# Swapping residues in an antibody against a formylmethanofuran dehydrogenase subunit E domain-containing protein

The surface covered by the binder ran along a short strand and into the following loop, with neighbouring strands, loops and helices around it. It mixed acidic side chains and lysines with nonpolar residues such as leucine and methionine. This surface belonged to a formylmethanofuran dehydrogenase subunit E domain-containing protein from Eubacteriales, possibly represented here by a single domain. The binder was an antibody Fv, the paired variable domains of a heavy chain (HC) and a light chain (LC).

Target sequence: MIQEKVVIRDKNDIIEITYNDILKYHGREMIGGAALAFKIMLMTFPKLSDEIPQRGKFSFYSGIGKNGKGIIDAAEMVMRVKTYGNLELDMDYSNDKMGQEAPGGGRYYFEIGYDGKLIKLYLKEGIIPTEFINYSKLSHKCKAENIDMRIEDKEKLLSLRKELASSIMASKPEELFVIVK

Starting design: VH: EVQLQESGPSLVKPSQTLSLTCSVTGDSVTRKPWSWIRKFPGNKLEYMGYIDYDGKTKYHPSLKSRISITRDTSKNQYYLQLNSVTTEDTATYYCASRNGKVWGAGTTVTVSS VL: DIVLTQSPATLSVTPGDSVSLSCRASQSVEGLLHWYQQKSHESPRLLIKYEDMLASGIPSRFSGSGSGTDFTLSINSVETEDFGMYFCQQTVKSPFTFGGGTKLEIK

Backbone model:
């Protein structure tokens, strides 16, 4: 089985990055979001550049705000969009209703840019299971109210995160996302 | 290298329409969201609204009945119209990218009879 | 609307001092909190995005921190060029709102 990888150039160095490499950077908490971002980059890099893309020329917009930590970490680890100041985070994405609503607010709608080109995409309905959404909403509510989440609910959410990440990684990118226009 | 410049009248009478132009150079008016922000006497900033790259707008609710933000892609400009102005609309008006990275120099508009 | 309350309204300091400016939100802004500087007769200048991300070209003596509703802009060793107005802004929910500002002035 050939492991999927995204390939980027950092100055003169070519760097190959797998999903597992991203997890070494992110940790083990928001692994579903990290998987989503990995699949976005896997799908979009060949569409954005005929050559291995150069770090520093990327931009990234996320419609799920700062709560998408796995997505943000994956985008930063690969593209350095936070480091280069090209990261935009939004939650007031109300007009188009593209993408499934995220449990912490906003929508799974993204833009990725490279060297003057831009791809807009959103997550198809039904990719994020209802049970994951419910437990993720519970986690966000507990955090907002400064209440400790019950141990058994934390364990269930961890299991749901693993199932989601596995499902996403088993999917082809075109099964997950719709490119806008 | 992106530059924004406001232009328009410095004096407008009450009940008239305030019309301002923002000229964009170094980027396309259709590639980014662009906003209008104003600063009142007393250093109070108000985010008036923006026009998105697809032409959709989002306005401050208190202005929604009298504000219009539009663009002209052939001139690479976007515009503010504010209807039925009063002396409380006296402010310095700025165009800016929505992400706040680029601002125009500002233009002061006085609403007075 | 989300109200941002900045304090103090005025802060008088000597160059070389380290200072902290406060911004408190009436509800959580999910870390979508930004800081601007505006000197006399100039347009606003972005300093910090998303609570703690230093904008391009901004000196490292500026830093941001906070969580939820309480945010701080810190300036380590104030320089004469730093005097002016400082505003926080939230972009989590429309209408986007600014704080009332803190004036940083020479003592």
């Amino acid at each position: 089985m050939i492991q999927e990888k995204v390939v980027i150039r950092d100055k003169n160095d070519i760097i190959e990055i797998t999903y597992n490499d991203i997890l070494k950077y992110h940790g083990r908490e928001m692994i579903g979001g990290a998987a989503l971002a990995f699949k976005i980059m896997l799908m979009t890099f060949p569409k954005l550049s005929d050559e291995i893309p150069q770090r520093g020329k990327f931009s990234f917009y996320s419609g799920i705000g700062k709560n998408g930590k796995g997505i943000i970490d994956a985008a930063e680890m690969v593209m350095r969009v936070k480091t280069y100041g090209n990261l935009e985070l939004d939650m007031d994405y109300s007009n188009d209703k593209m993408g499934q609503e995220a449990p912490g607010g906003g929508r799974y709608y993204f833009e990725i840019g490279y060297d003057g080109k831009l791809i807009k995409l959103y997550l198809k309905e039904g990719i994020i299971p209802t049970e994951f959404i419910n437990y993720s909403k519970l986690s966000h509510k507990c955090k907002a109210e400064n209440i400790d989440m019950r141990i058994e609910d934390k364990e269930k959410l961890l299991s749901l995160r693993k199932e989601l990440a596995s499902s996403i990684m088993a999917s082809k990118p075109e099964e997950l996302f719709v490119i806008v226009k | 290298e992106v530059q924004l410049q406001e232009s328009g009248p410095s004096l407008v009478k009450p009940s008239q329409t305030l019309s301002l132009t923002c000229s964009v150079t170094g980027d396309s008016v259709t590639r980014k969201p662009w906003s209008w922000i104003r600063k009142f006497p007393g250093n109070k900033l108000e985010y008036m609204g923006y026009i998105d790259y697809d032409g959709k707008t989002k306005y401050h609710p208190s202005l929604k009945s009298r504000i219009s933000i539009t663009r002209d892609t052939s001139k690479n400009q976007y515009y503010l119209q504010l209807n039925s102005v009063t002396t409380e609309d006296t402010a310095t008006y700025y165009c800016a990218s929505r992400n706040g990275k680029v601002w125009g120099a500002g233009t002061t508009v006085t609403v007075s009879s | 609307d989300i109200v941002l309350t900045q304090s103090p309204a005025t802060l008088s300091v000597t160059p070389g001092d380290s200072v902290s400016l406060s911004c408190r939100a009436s509800q959580s802004v999910e870390g979508l909190l930004h800081w601007y500087q505006q000197k006399s007769h100039e347009s606003p200048r972005l300093l910090i995005k998303y609570e703690d991300m230093l904008a391009s070209g901004i000196p490292s003596r500026f830093s941001g921190s906070g969580s939820g509703t309480d945010f701080t802009l810190s300036i380590n060793s104030v320089e004469t060029e730093d005097f002016g107005m400082y505003f926080c802004q939230q972009t989590v929910k429309s209408p986007f709102t600014f704080g009332g500002g803190t004036k940083l002035e020479i003592k």

Binder residues carry an HC or LC label, and all others are the target's. Numbering runs sequentially along each chain and follows no antibody scheme. Every structure and binding effect described here was computed, and none should be taken as an experimental result. Each step applied one or more swaps to the incumbent, the best design up to that point.

## Step 1: HC D52->S

When the binder underwent HC D52->S, its complex with the target was predicted to form more readily. Neither the aspartate nor the serine at this CDR-H2 position held a steady contact with the target, so the contacts did not explain the gain. Removing a negative charge near a partly acidic surface may have helped. The swap was carried forward.

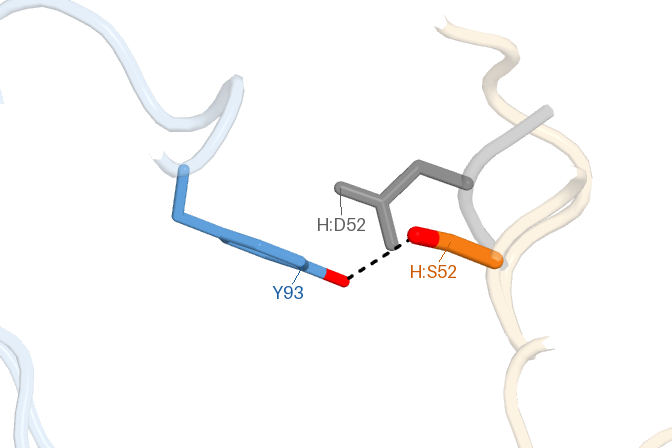
HC D52->S near target Y93, with the old side chain in gray, the new one in orange and the target in blue. Dashes in these pictures mark polar contacts in a single prediction; the text goes by what most predictions agree on, which may be fewer bonds.

## Step 2: LC M53->W

Incorporating LC M53->W boosted predicted affinity. In CDR-L2, the methionine had rested against target K82 alone. The tryptophan kept that contact and also reached I72, L87 and L89, although LC E30 lost a hydrogen bond to target N67.

Together with the hydrocarbon stem of the lysine, these target residues offered a nonpolar patch, and the broad indole ring probably covered it better than a slender methionine could. This variant became the incumbent.

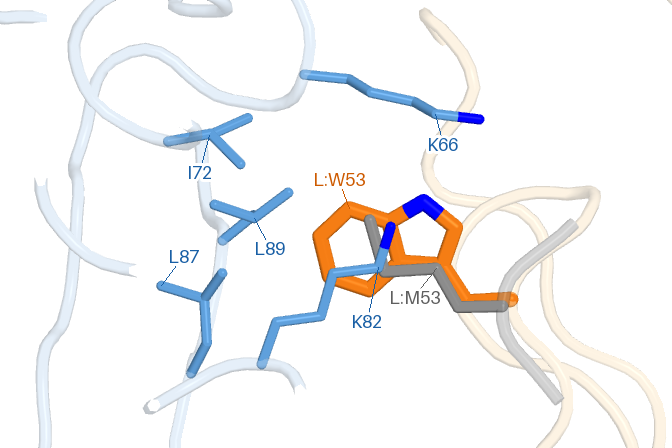
LC M53->W with target K66, I72, K82, L87 and L89.

## Step 3: HC R31->S

Relative to the incumbent, HC R31->S made the antibody a roughly equivalent binder in the prediction. The CDR-H1 arginine had lain against target G116, whereas the serine found no lasting partner. Elsewhere, LC E30 regained its hydrogen bond to target N67, and LC F96 settled against target D92. Either the arginine's contact was worth little or these gains offset its loss. The swap was not kept.

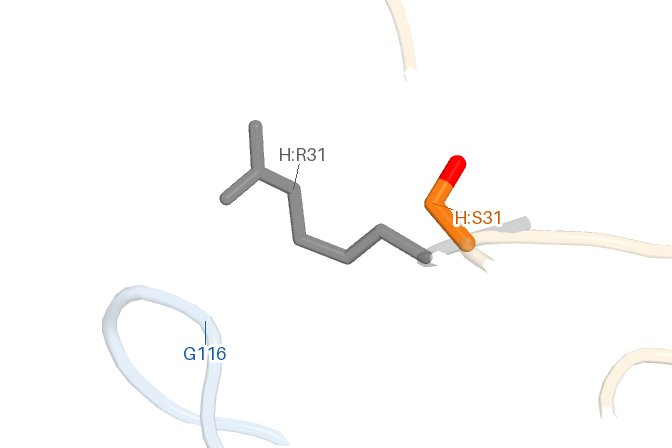
HC R31->S with target G116.

## Step 4: HC Y53->K and LC A55->Q

There was reason to expect that HC Y53->K with LC A55->Q made binding stronger. The CDR-H2 tyrosine had hydrogen-bonded to target Y109 and E111 while lying against E111, L118 and K120. The lysine exchanged all of this for a salt bridge with E111. LC position 55, in CDR-L2, had no steady target contact before or after. Meanwhile, LC E30 gained the hydrogen bond to target N67, and HC R31 came away from target G116.

Pairing a positive charge with the glutamate was a plausible source of the gain, but neither swap was tried alone, so neither could take the credit. Both entered the incumbent.

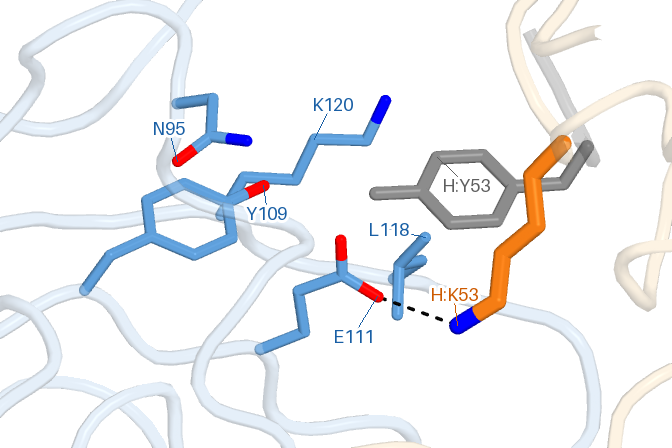
HC Y53->K with target N95, Y109, E111, L118 and K120.

## Step 5: LC E30->Q and LC W53->E

With LC E30->Q and LC W53->E in place, the target was predicted to be engaged far worse than by the incumbent. In CDR-L1, the glutamine preserved the contacts with target N67 and M91 and added a hydrogen bond to the G104 backbone. The glutamate at LC position 53 still met target K82 but gave up I72, L87 and L89.

HC K56 also lost its salt bridge with target D96, and new contacts from HC K53, LC L32 and LC Y50 did not compensate. Uncovering the nonpolar patch seemed the likelier cause, though this step alone could not separate the swaps. Both were discarded.

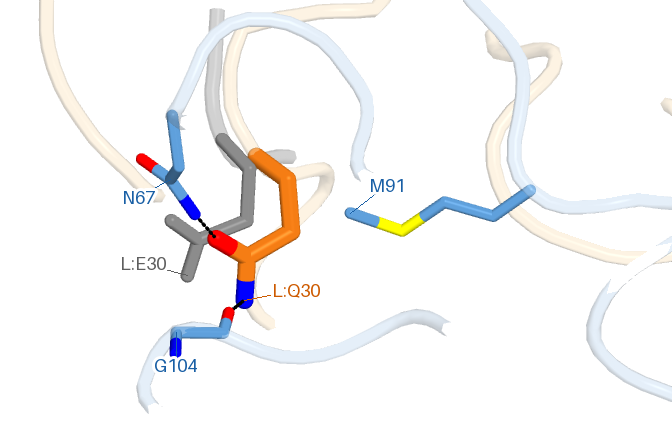
LC E30->Q with target N67, M91 and G104.

## Step 6: LC Y50->P and LC S94->G

Against the incumbent, the variant with LC Y50->P and LC S94->G lost heavily on predicted affinity. The CDR-L2 tyrosine had lain against target K66 and L89, hydrogen-bonding to the L89 backbone and, through its own backbone, to K66. The CDR-L3 serine had held target D92 through both side chain and backbone.

The variant could not be placed reliably on the target, so there were no new contacts to read. Proline restricts a backbone and glycine loosens it, and each swap removed a hydroxyl, so either could have done harm. The incumbent stayed.

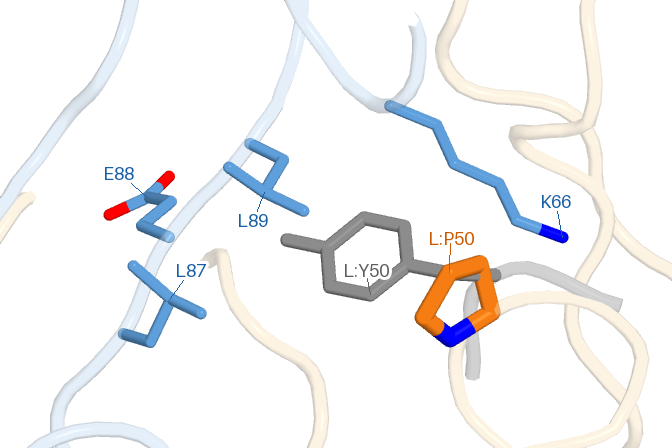
LC Y50->P with target K66, L87, E88 and L89.

## Step 7: LC E30->Y and LC Y50->M

After the swaps LC E30->Y and LC Y50->M, the complex was expected to form much less readily. The glutamate's contacts with target N67 and M91 were at stake, along with the original tyrosine's hold on K66 and L89, and no trustworthy bound arrangement emerged. Methionine offered nonpolar bulk without a ring or hydroxyl, which may have mattered, but the larger residue at LC position 30 could also have contributed. Neither swap was retained.

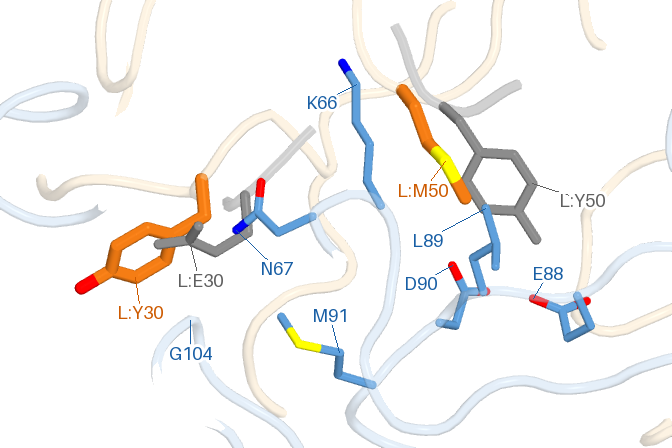
LC Y50->M and LC E30->Y with target K66, N67, E88, L89, D90, M91 and G104.

## Step 8: LC Y50->I and LC K93->R

Incorporating LC Y50->I and LC K93->R sharply reduced computed affinity. The CDR-L3 lysine had only grazed target D92, and arginine preserved its charge. Isoleucine, short and branched, could not supply the tyrosine's hydrogen bond to the target L89 backbone. Suspicion therefore fell on LC position 50, although the swaps came together and the variant's position on the target was uncertain. The pair was dropped.

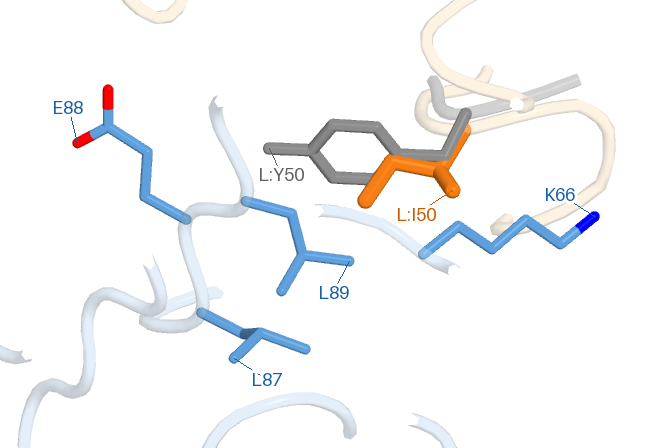
LC Y50->I with target K66, L87, E88 and L89.

## Step 9: LC F96->L

LC F96->L left the antibody about as good a predicted binder as the incumbent. The CDR-L3 phenylalanine had made only glancing contact with target D92, and the smaller leucine made none that persisted. HC R98 also lost its salt bridge with target E88, which suggested that neither the ring nor that bridge was indispensable in this setting. The incumbent kept its phenylalanine.

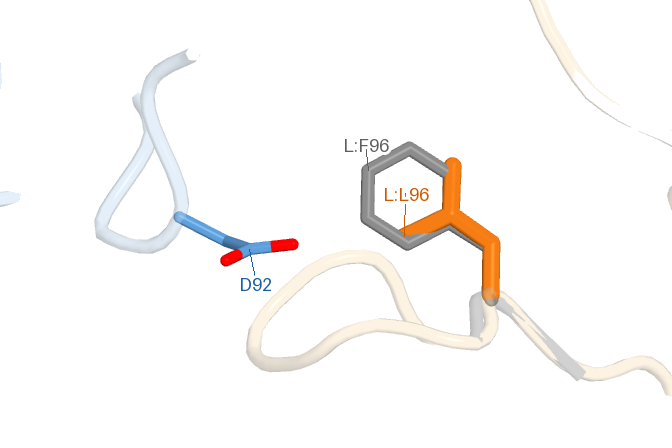
LC F96->L with target D92.

## Step 10: LC Y50->E

There was reason to expect that LC Y50->E made binding much weaker. Where the tyrosine had fitted against target K66 and L89, the glutamate variant yielded no dependable complex to inspect.

A negative charge beside target K66 might have looked attractive, but LC E51 and LC D52 already paired with that lysine, and a carboxylate was a poor chemical match for a leucine. This single swap isolated the position and supported the inference that losing the tyrosine had also hurt in steps 6 to 8. It was rejected.

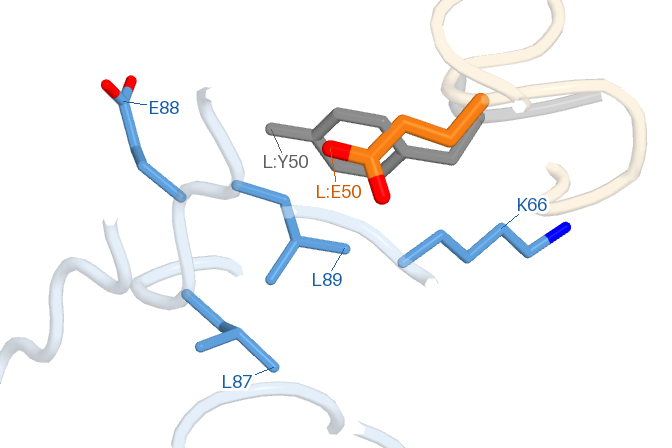
LC Y50->E, laid onto the incumbent's pose, with target K66, L87, E88 and L89.

## Step 11: LC G31->E and LC Y50->H

With LC G31->E and LC Y50->H in place, modelled engagement of the target was far poorer than the incumbent's. The CDR-L1 glycine had just brushed target K66, which the tyrosine also contacted. The variant's binding geometry was too uncertain to interpret. Histidine kept an aromatic ring but may have been too short to reach the target L89 backbone, while glutamate added bulk and charge where there had been no side chain. Neither was carried forward.

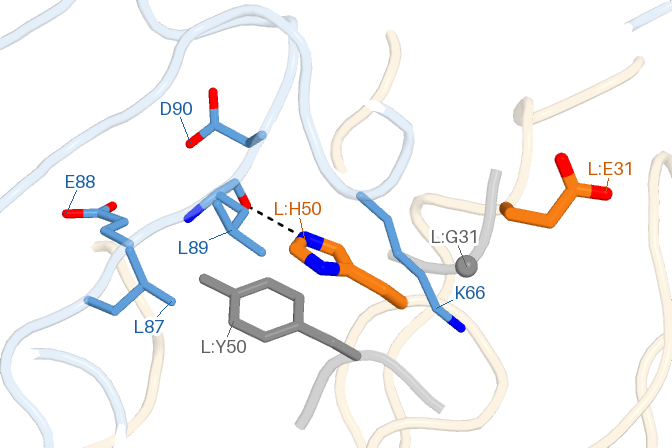
LC Y50->H and LC G31->E with target K66, L87, E88, L89 and D90.

## Step 12: LC W53->E

Against the incumbent, the LC W53->E variant lost by a wide margin on predicted affinity. The tryptophan had spanned target I72, K82, L87 and L89, whereas the glutamate scarcely reached K82 and formed no salt bridge with it. This swap was thus sufficient for a loss like that of step 5. The patch apparently rewarded nonpolar coverage over a charge opposite to the lysine's, and the tryptophan stayed.

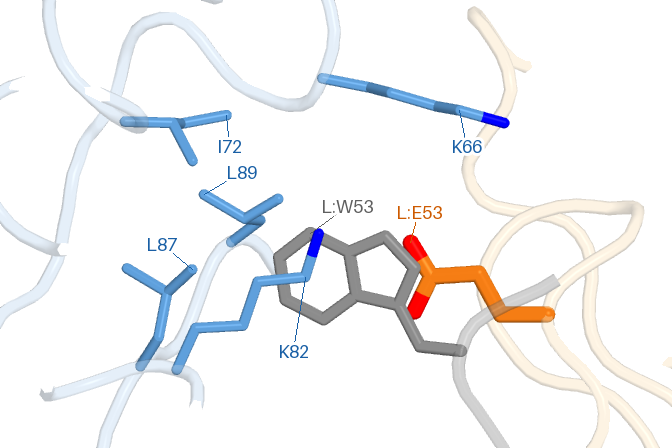
LC W53->E with target K66, I72, K82, L87 and L89.

## Step 13: HC N99->R and LC W53->I

When the binder took on HC N99->R and LC W53->I, the complex was predicted to form far less readily. In CDR-H3, the arginine replaced a hydrogen bond to target E88 with a salt bridge, leaned on N86 and hydrogen-bonded to the G85 backbone, which HC K101 released. The isoleucine retained only a faint touch on target K82.

Since the arginine gained contacts, the uncovered patch was the more likely culprit, though neither swap was isolated. Nonpolar character seemed insufficient at LC position 53 without reach. Both swaps were set aside.

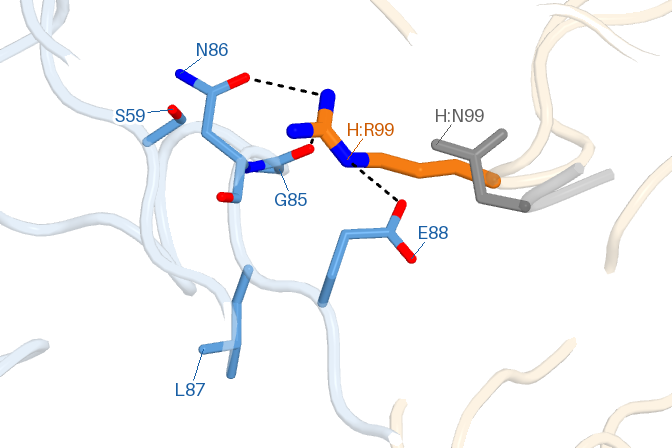
HC N99->R with target S59, G85, N86, L87 and E88.

## Step 14: LC L32->F and LC S94->N

Incorporating LC L32->F and LC S94->N greatly lowered expected affinity. In CDR-L1, the phenylalanine kept the leucine's contacts with target D90 and M91 and added G65. The asparagine lost the serine's hydrogen bonds to target D92, although HC Y50 picked up a bond to that residue.

Farther away, the salt bridges from HC D54 to target K120 and from HC K56 to target D96 disappeared, as did the bond from LC E30 to target N67. The larger ring, the lost serine or both may have shifted the binder's seating. The incumbent was unchanged.

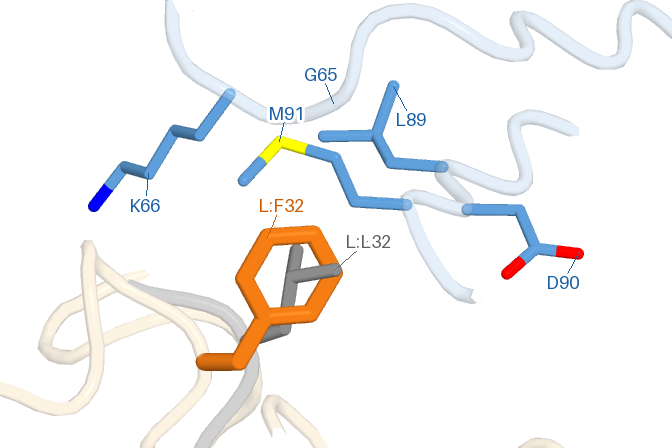
LC L32->F with target G65, K66, L89, D90 and M91.

## Step 15: LC E30->N

Relative to the incumbent, LC E30->N gave a binder of about equal predicted strength. The asparagine still rested on target M91 but lacked the glutamate's hydrogen bond to N67. That bond had come and gone in earlier steps, and neither it nor the negative charge appeared to contribute much. The swap was not adopted.

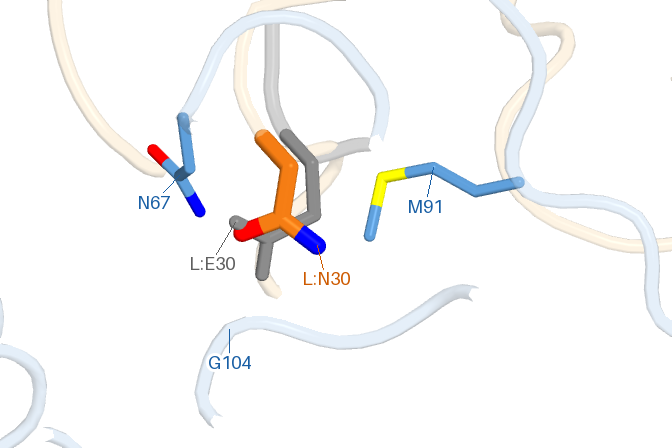
LC E30->N with target N67, M91 and G104.

## Step 16: HC R98->S and LC L32->I

HC R98->S together with LC L32->I was expected to make binding far weaker. In CDR-H3, the serine gave up the arginine's salt bridge with target E88 and only skimmed Y93. The isoleucine kept the leucine's contact with target D90 but lost M91. New hydrogen bonds from LC Y50 to target E88 and D90 did not rescue the design.

The same bridge had vanished at little cost in step 9, so other effects of removing the arginine, or the altered branching at LC position 32, may have mattered. Neither swap was kept.

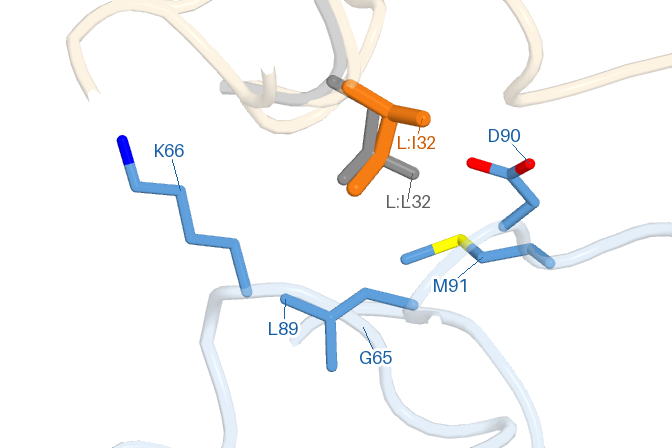
LC L32->I with target G65, K66, L89, D90 and M91.

## The final design

The best design overall was the incumbent from step 4, which carried HC D52->S, HC Y53->K, LC M53->W and LC A55->Q. It was predicted to bind far better than the starting design, and its interface was modelled with confidence.

Final design: VH: EVQLQESGPSLVKPSQTLSLTCSVTGDSVTRKPWSWIRKFPGNKLEYMGYISKDGKTKYHPSLKSRISITRDTSKNQYYLQLNSVTTEDTATYYCASRNGKVWGAGTTVTVSS VL: DIVLTQSPATLSVTPGDSVSLSCRASQSVEGLLHWYQQKSHESPRLLIKYEDWLQSGIPSRFSGSGSGTDFTLSINSVETEDFGMYFCQQTVKSPFTFGGGTKLEIK

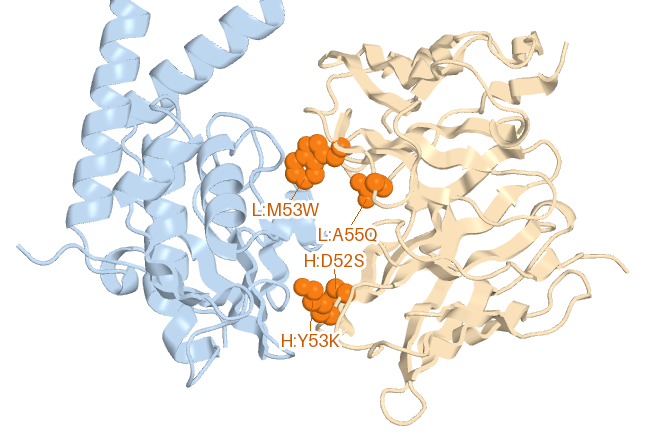
The whole final complex, with the target in pale blue, the binder in pale orange and the side chains that differ from the start as orange spheres.

## What this target wanted from a binder

The predictions most clearly favored large aromatic residues in CDR-L2. LC W53 covered the patch of target I72, K82, L87 and L89, while LC Y50 combined close packing with hydrogen bonds at target K66 and L89. Nearby, the favored design placed nonpolar LC L32 and LC V92 against target M91 and the small hydroxyl of LC S94 at target D92, though no single swap tested these.

Around this core, the favored design matched charges. HC K53, HC K56, HC K58 and HC R98 faced target E111, D96, D92 and E88, respectively. HC D54 met target K120, and LC E51 and LC D52 met target K66. Serine was preferred to aspartate at HC position 52, while HC R31, LC E30 and LC F96 each tolerated a smaller residue.

The predictions argued against replacing LC Y50 or putting a short or acidic side chain at LC position 53. Less certainly, they also argued against reshaping LC L32 while giving up LC S94 or HC R98.